User: The target is Immunity protein 26, or possibly one domain of it: MHTTNYYNTFIEVSEDCPVFESEIPQQKGDNKSVALLQFEMISHNPYKYTSDEVLFNIYVLRNNLSPNQKEKEKFFSKGQACLRASPLGKRYGWGIHFDENGRMALYNLDSPEYQKLKGDISLTHLKAMRNKRR

The starting binder is a nanobody: QVQLQESGGGLVQAGGSLRLSCAASGSTFSNNFAGWYRQAPGKQREFVAISYRTSTNYAGSVKGRFTISRDNAKNTVYLQMNSLEPEDTAVYYCNVFLGLNAYWGQGTQVTVSA

Here is the predicted structure of the unmutated complex.
């Protein structure tokens, strides 16, 4: 079974993040984007959910699924895109801190808290995936 | 421990309306996913509607006729069912989703007569 969880980790914004302060993802059309749903679930529930929990709940919502054991096993039977790939860190300027239990919270790029976490040598440090190269 | 209690089911003629309620104890609908599902005799339980905060989604067969809503102060989720059809006949279940775990009520019967 695969997992998307990180532990004691700070995912910094991408190398090519286009903003200097965080932005809330905008809704496209009639339905909320995956990025907006990730933002809402994480920002309103700091240190409550792991990455696996957030990604599975959004998968259930967007695909009109019954949240049962069969669907959970199907979802985790293959590798899923992790939060390094999320627009939250790639484009919208949100750092993501994962605690020792893999529970996460968002931090605004231009906040003192972001800088404290960025400088914390006890954490694993990753960057969100770049938006583009070539 | 999470407990869910559905109510509001009954017999209604085609074209009619019903409002289902689901009250929760031991947890809250606030900031959690809440949903309605249904199971007709001999069929698997199927998705009807789901809500997270202001986001909602509906099965295609009920879109435009059913509305999920919530009253967080009463810790209750509702399903307003309009323009009911005989194929809407089923036991309706509510759930709440806590991380990777779903908790289900016991169900309420809805019967739509021609």
């Amino acid at each position: 079974m695969h997992t998307t969880n990180y532990y004691n980790t700070f995912i910094e914004v991408s190398e090519d993040c286009p903003v200097f302060e965080s932005e809330i993802p905008q809704q496209k059309g009639d339905n909320k984007s995956v990025a907006l749903l990730q933002f809402e679930m994480i920002s309103h529930n700091p240190y409550k959910y792991t990455s696996d929990e957030v990604l599975f709940n959004i998968y259930v919502l967007r695909n009109n699924l019954s949240p049962n054991q069969k669907e959970k096993e199907k979802f985790f039977s293959k590798g899923q895109a992790c939060l390094r790939a999320s627009p939250l860190g790639k484009r919208y300027g949100w750092g993501i801190h994962f605690d020792e239990n893999g529970r996460m919270a968002l931090y605004n790029l231009d906040s003192p808290e972001y800088q404290k976490l960025k400088g914390d040598i006890s954490l694993t440090h990753l960057k969100a995936m770049r938006n583009k190269r070539r | 421990q999470v407990q869910l209690q559905e109510s509001g089911g009954g017999l209604v003629q085609a074209g009619g309306s019903l409002r289902l309620s689901c009250a929760a104890s031991g947890s809250t609908f606030s900031n959690n996913f809440a949903g309605w599902y249904r199971q007709a005799p001999g069929k698997q339980r199927e998705f009807v509607a789901i809500s997270y905060r202001t986001s909602t989604n509906y099965a295609g067969s009920v879109k435009g006729r059913f509305t999920i809503s919530r009253d967080n102060a009463k810790n209750t989720v509702y399903l307003q069912m309009n323009s009911l059809e005989p194929e809407d006949t089923a036991v309706y279940y509510c759930n709440v989703f806590l991380g990777l775990n779903a908790y289900w009520g016991q169900g309420t019967q809805v019967t739509v007569s021609a």

How does it sit?

Model: The complexes are models, so every binding outcome here is a prediction rather than a measurement. Numbering runs sequentially along each chain, not by an antibody scheme.

The nanobody lies against target helices and neighboring loops. Its F33, I50 and F97 cover a largely nonpolar patch formed by target M41, N57, V60 and L61, while its L100 reaches target E53, F56, K72 and F76. CDR2 supplies several hydrogen bonds, and framework residues Y37, F47 and W104 meet the target loop from N64 to P67.

User: What does the first round, Y58E+F97W, do to the binder?

Model: Predicted affinity falls sharply. Y58 in CDR2 only grazes target N64, while F97 in CDR3 rests on target N57, V60 and P67. The variant has no reliable pose. Tryptophan may be too bulky, but the new charge could also be responsible.

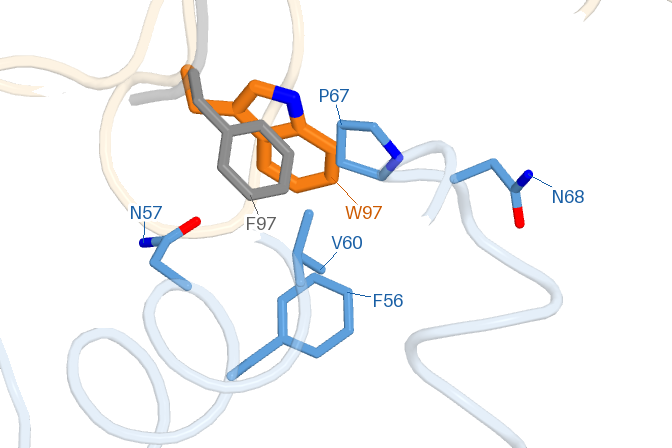
F97W beside target F56, N57, V60 and P67, with the old side chain gray, the new one orange and target residues blue. Here and below, any dashes link polar atoms that lie close in one sampled model; only those that persist from model to model count as bonds in the text.

User: How about Y52K in CDR2?

Model: It scores far below the starting design. The tyrosine lies against target M41 and hydrogen-bonds to target N45. With lysine the model finds no dependable placement, perhaps because a flexible, charged chain covers methionine poorly compared with a ring.

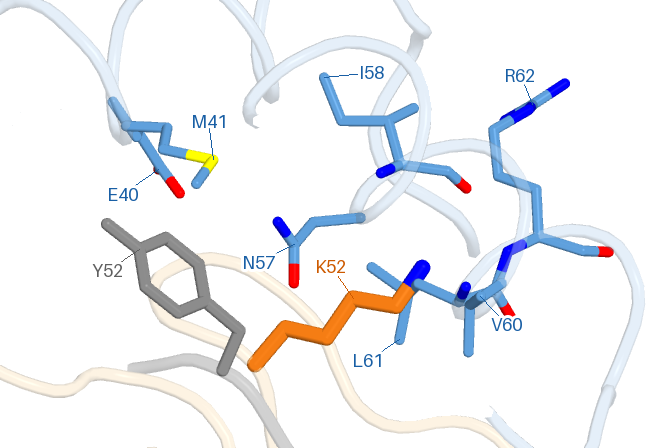
Y52K laid onto the earlier pose, near target E40, M41 and L61.

User: And N32T in CDR1?

Model: Computed binding goes down. Binder N32 hydrogen-bonds to target Y49, whereas threonine holds no steady contact. Binder N31 gains packing against target N45, apparently without making up the difference. A short, branched side chain may suit this spot poorly.

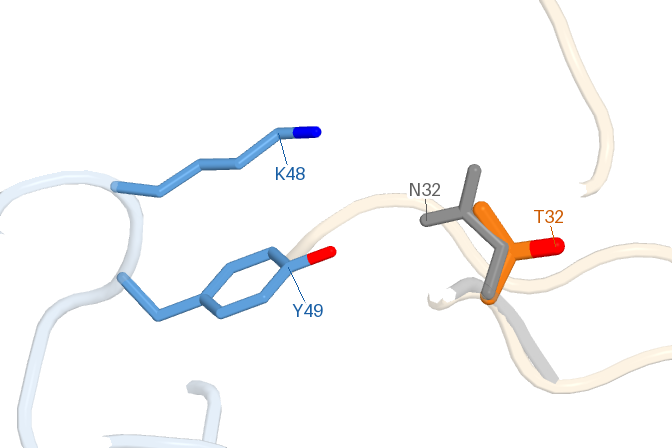
N32T beside target K48 and Y49.

User: What happens with L100A?

Model: It is inferior by the score. This CDR3 leucine nestles among target E53, F56, K72 and F76, and its backbone hydrogen-bonds to that lysine. The alanine variant's pose is uncertain, but a methyl group probably leaves much of the aromatic surface uncovered.

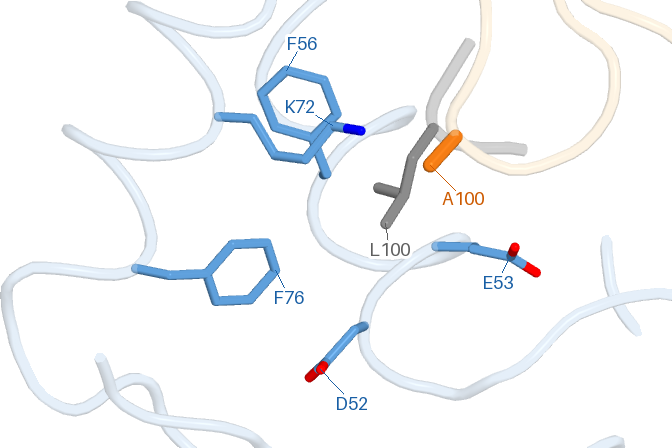
L100A with target E53, F56, K72 and F76.

User: What about T54W+G99N?

Model: Predicted affinity falls a long way. T54 in CDR2 hydrogen-bonds to target K32, and the backbone of G99 in CDR3 to target N57. Both replacements add bulk, and no trustworthy pose emerges, so either could be the cause.

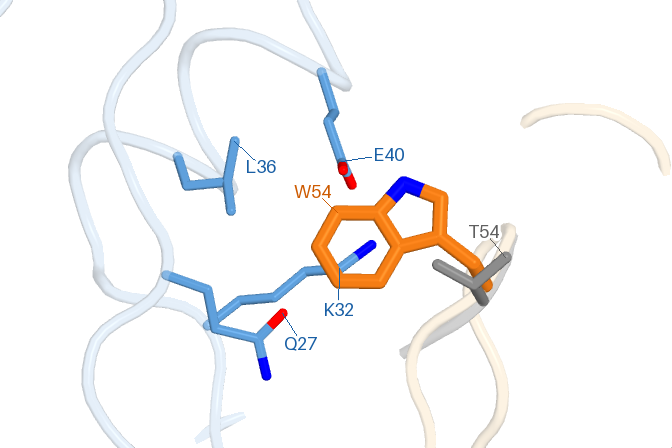
T54W laid onto the earlier pose, near target K32, L36 and E40.

User: How does N32Y+N57D fare?

Model: The pair scores far below the start. Binder N32 bonds to target Y49, and binder N57 in CDR2 bonds to target N64 and the backbone of L61. The variant cannot be placed with confidence. Aspartate cannot donate a hydrogen bond to a backbone carbonyl as asparagine can, which may matter, though the larger tyrosine could contribute too.

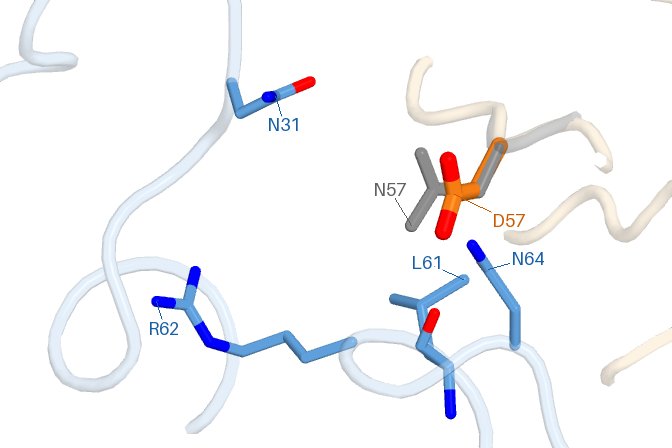
Binder N57D laid onto the earlier pose, near target L61, R62 and N64.

User: What does T54S do?

Model: Computed binding goes down. Serine keeps the hydroxyl, yet in this model it loses threonine's steady hydrogen bond to target K32. The methyl group may help orient the hydroxyl in this setting.

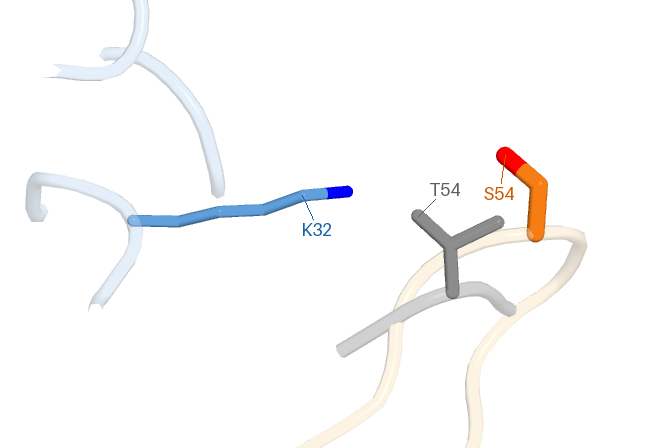
T54S beside target K32.

User: And S55T, next door?

Model: It is superior by the score and becomes the best design so far. Like serine, threonine hydrogen-bonds to target K32 and lies against it, but it also touches target L61. The extra methyl probably adds nonpolar contact while preserving the polar one.

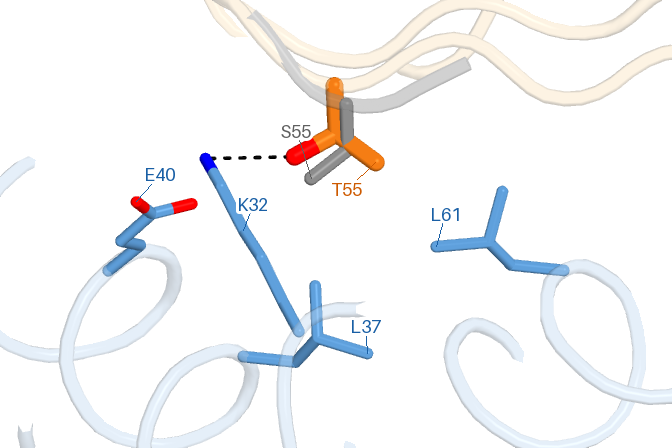
S55T among target K32, L37, E40 and L61.

User: With T55 carried forward, what comes of Y52H+L100P?

Model: Predicted affinity falls steeply from the best design so far. Binder Y52 covers target M41, while L100 contacts target E53, F56 and F76 and bonds through its backbone to K72. The variant has no settled pose. Histidine is smaller and more polar than tyrosine, and proline restricts the backbone, but their effects cannot be separated.

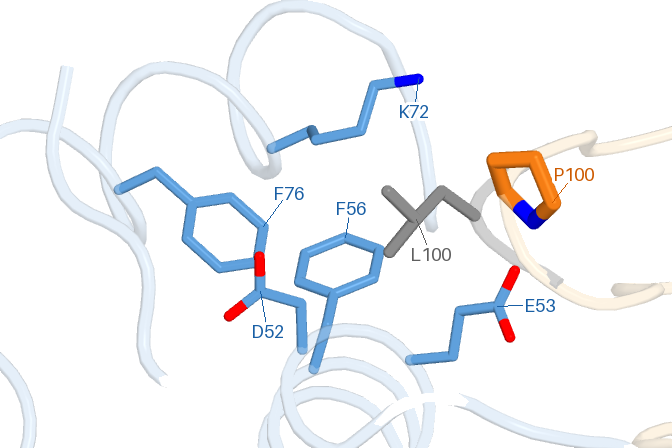
L100P laid onto the earlier pose, near target E53, F56, K72 and F76.

User: What about I50D in CDR2?

Model: It is far inferior by the score. Isoleucine rests on target L61, and the aspartate variant yields no convincing complex. Burying a carboxylate against leucine likely costs it water without offering a polar partner in return.

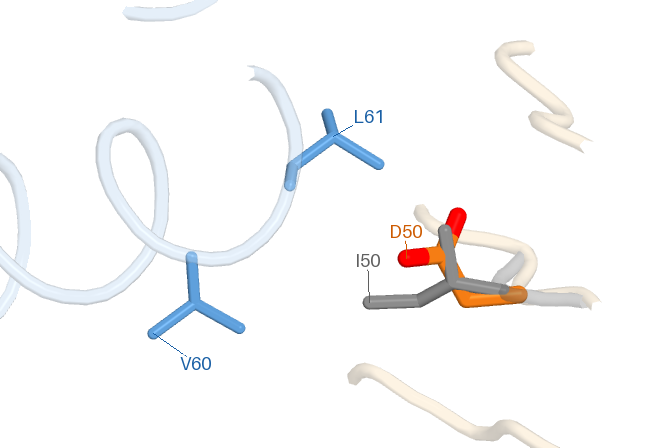
I50D laid onto the earlier pose, near target V60 and L61.

User: How does G99L turn out?

Model: Computed binding goes down heavily, and the pose becomes unreliable. Glycine's contact is a backbone hydrogen bond to target N57. Together with the earlier pair containing G99N, this suggests little room for a side chain, or a loop shape that needs glycine's flexibility.

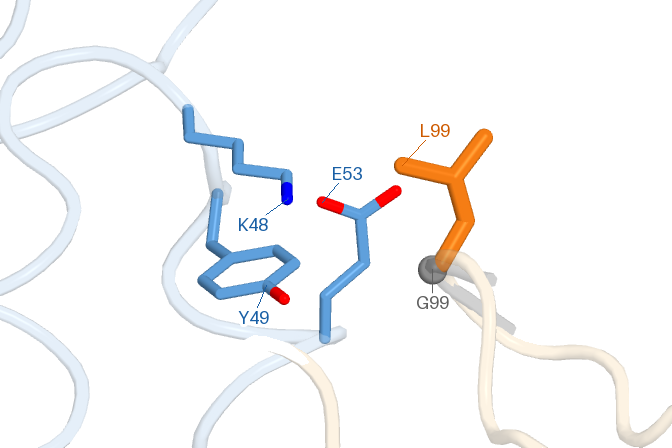
G99L near target K48, Y49 and E53.

User: And A102L in CDR3?

Model: That scores far below the best design so far. Alanine sits against target P67, and with leucine there is no secure placement. The space beside the proline may admit only a small group.

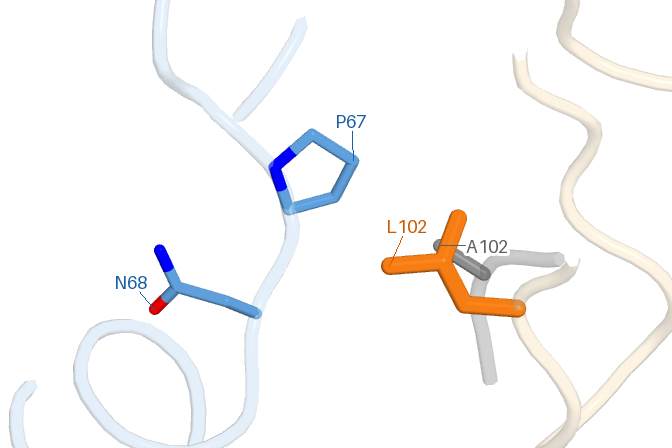
A102L laid onto the earlier pose, near target P67 and N68.

User: What does N32K do in the binder?

Model: Predicted affinity rises, making this the best design so far. The lysine only brushes target Y49, giving up asparagine's hydrogen bond. Bonds from the binder's N31 backbone to target Y49 and from its N101 to target K72 also disappear, while binder L98 gains packing on target M41 and Y49. That packing might compensate, but the lysine's own contacts do not explain the gain.

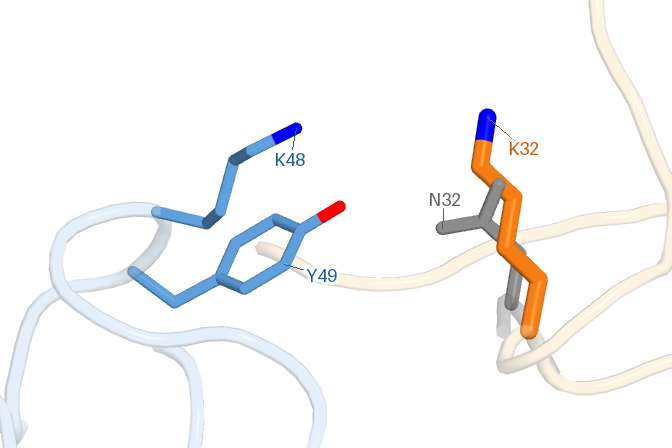
Binder N32K beside target K48 and Y49.

User: With that lysine kept, how does F33D+N101Y do?

Model: Computed binding goes down by a wide margin. F33 in CDR1 covers target M41, N57 and L61, whereas N101 in CDR3 hardly meets target K72. No reliable pose remains. Charge on the nonpolar patch is a plausible cause, though this round does not isolate it.

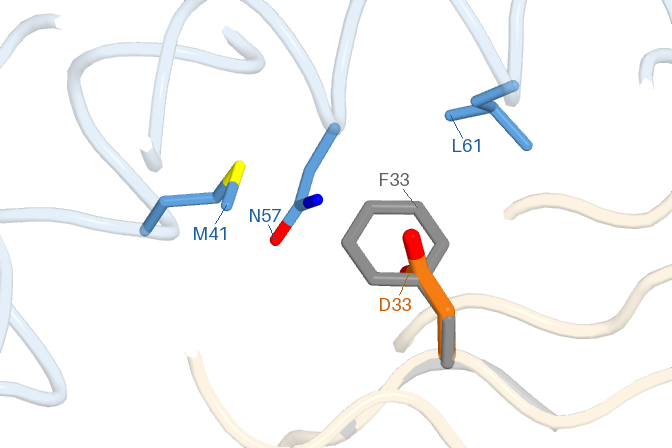
F33D laid onto the earlier pose, near target M41, N57 and L61.

User: What about F97E?

Model: By the score, it is far inferior. The ring's contacts with target N57, V60 and P67 give way to an uncertain pose. Valine and proline side chains cannot stabilize a buried charge, so this site probably needs a hydrophobic partner.

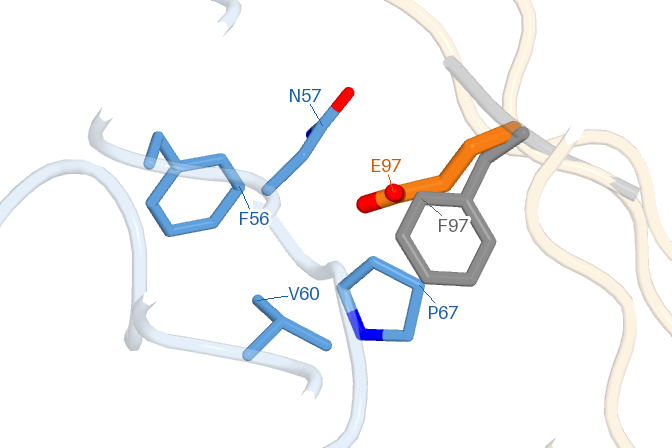
F97E laid onto the earlier pose, near target F56, N57, V60 and P67.

User: And F97Y+L98M, both in CDR3?

Model: The pair scores below the best design so far. Tyrosine keeps phenylalanine's contacts with target N57, V60 and P67, and methionine keeps leucine's with target M41 and Y49. The unchanged partners leave the decline unexplained, although the added hydroxyl or the more flexible methionine could carry a cost.

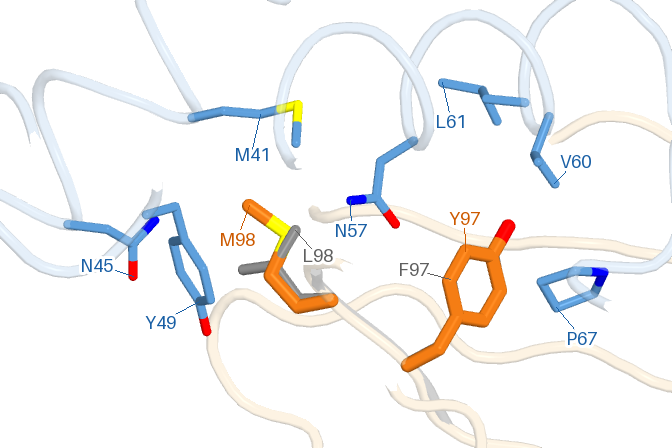
F97Y+L98M with target M41, Y49, N57, V60 and P67.

User: What comes of F33L+F97L?

Model: Computed binding goes up, and the pair becomes the best design so far. Binder L33 keeps target N57 and L61 but trades M41 for V60. Binder L97 keeps target N57, V60 and P67 and adds F56. Elsewhere, binder Y52 gains target L61 and binder N95 gains target P67, while binder L98 leaves target M41 and Y49. Smaller hydrophobic groups may let the surfaces fit more closely, but neither replacement can be credited alone.

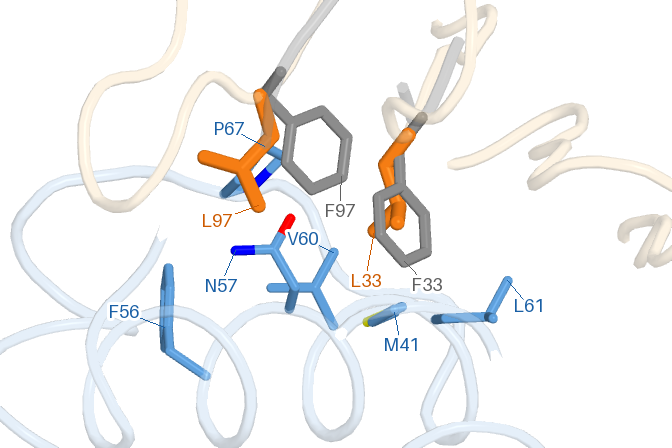
F33L+F97L with target M41, F56, N57, V60, L61 and P67.

User: On that design, what does K32N+T54S do?

Model: Predicted affinity stays about level, so the best design so far stands. Binder N32 restores the hydrogen bond to target Y49 that lysine lacks, S54 keeps threonine's bond to target K32, and binder Y52 loses its contact with target L61. Serine lost that bond in an earlier round, so its effect seems to depend on the surrounding design.

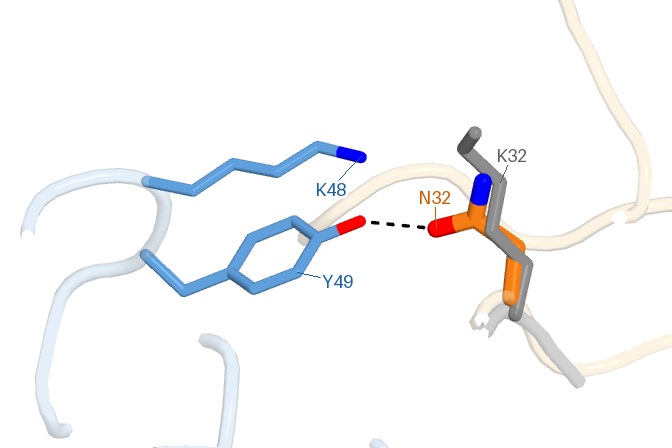
Binder K32N beside target K48 and Y49.

User: Which design is best overall?

Model: The one carrying N32K+F33L+S55T+F97L, which scores far above the start and has a confidently predicted interface: QVQLQESGGGLVQAGGSLRLSCAASGSTFSNKLAGWYRQAPGKQREFVAISYRTTTNYAGSVKGRFTISRDNAKNTVYLQMNSLEPEDTAVYYCNVLLGLNAYWGQGTQVTVSA

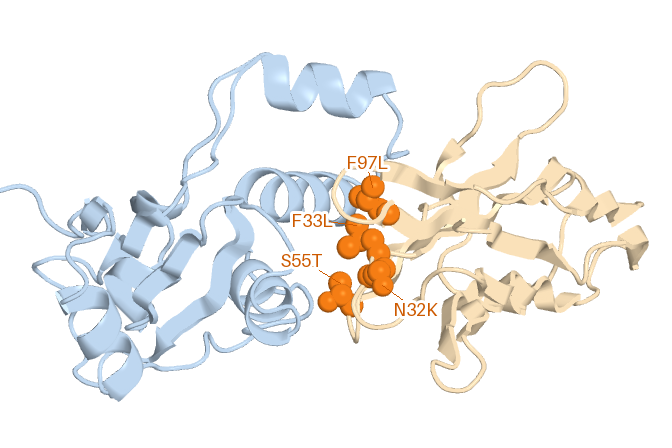
The whole final complex, with the target pale blue, the binder pale orange and side chains that differ from the start as orange spheres.

User: What does this target want from a binder?

Model: The predictions favor well-fitted hydrophobic side chains over target F56, N57, V60, L61 and P67: leucines together at binder positions 33 and 97, and isoleucine at 50. They also favor binder Y52 over target M41, and L100 against target F56 and F76. Binder G99 and A102 appear best left small.

Around that core, the favored binder has threonine at 55, bonding to target K32 while touching L61, a hydroxyl at 54 for the same lysine, and asparagine at 57 for target N64 and the L61 backbone. Lysine at binder 32 helps when introduced, but its advantage in the final design is unclear. Binder R53 meets target H44, and Y37, F47 and W104 hold the target's N64 to P67 loop, though no round tests them.

The predictions disfavor charge at binder 50, 52 and 97, and possibly 33, along with bulk at 99 or 102 and trimming L100 to alanine.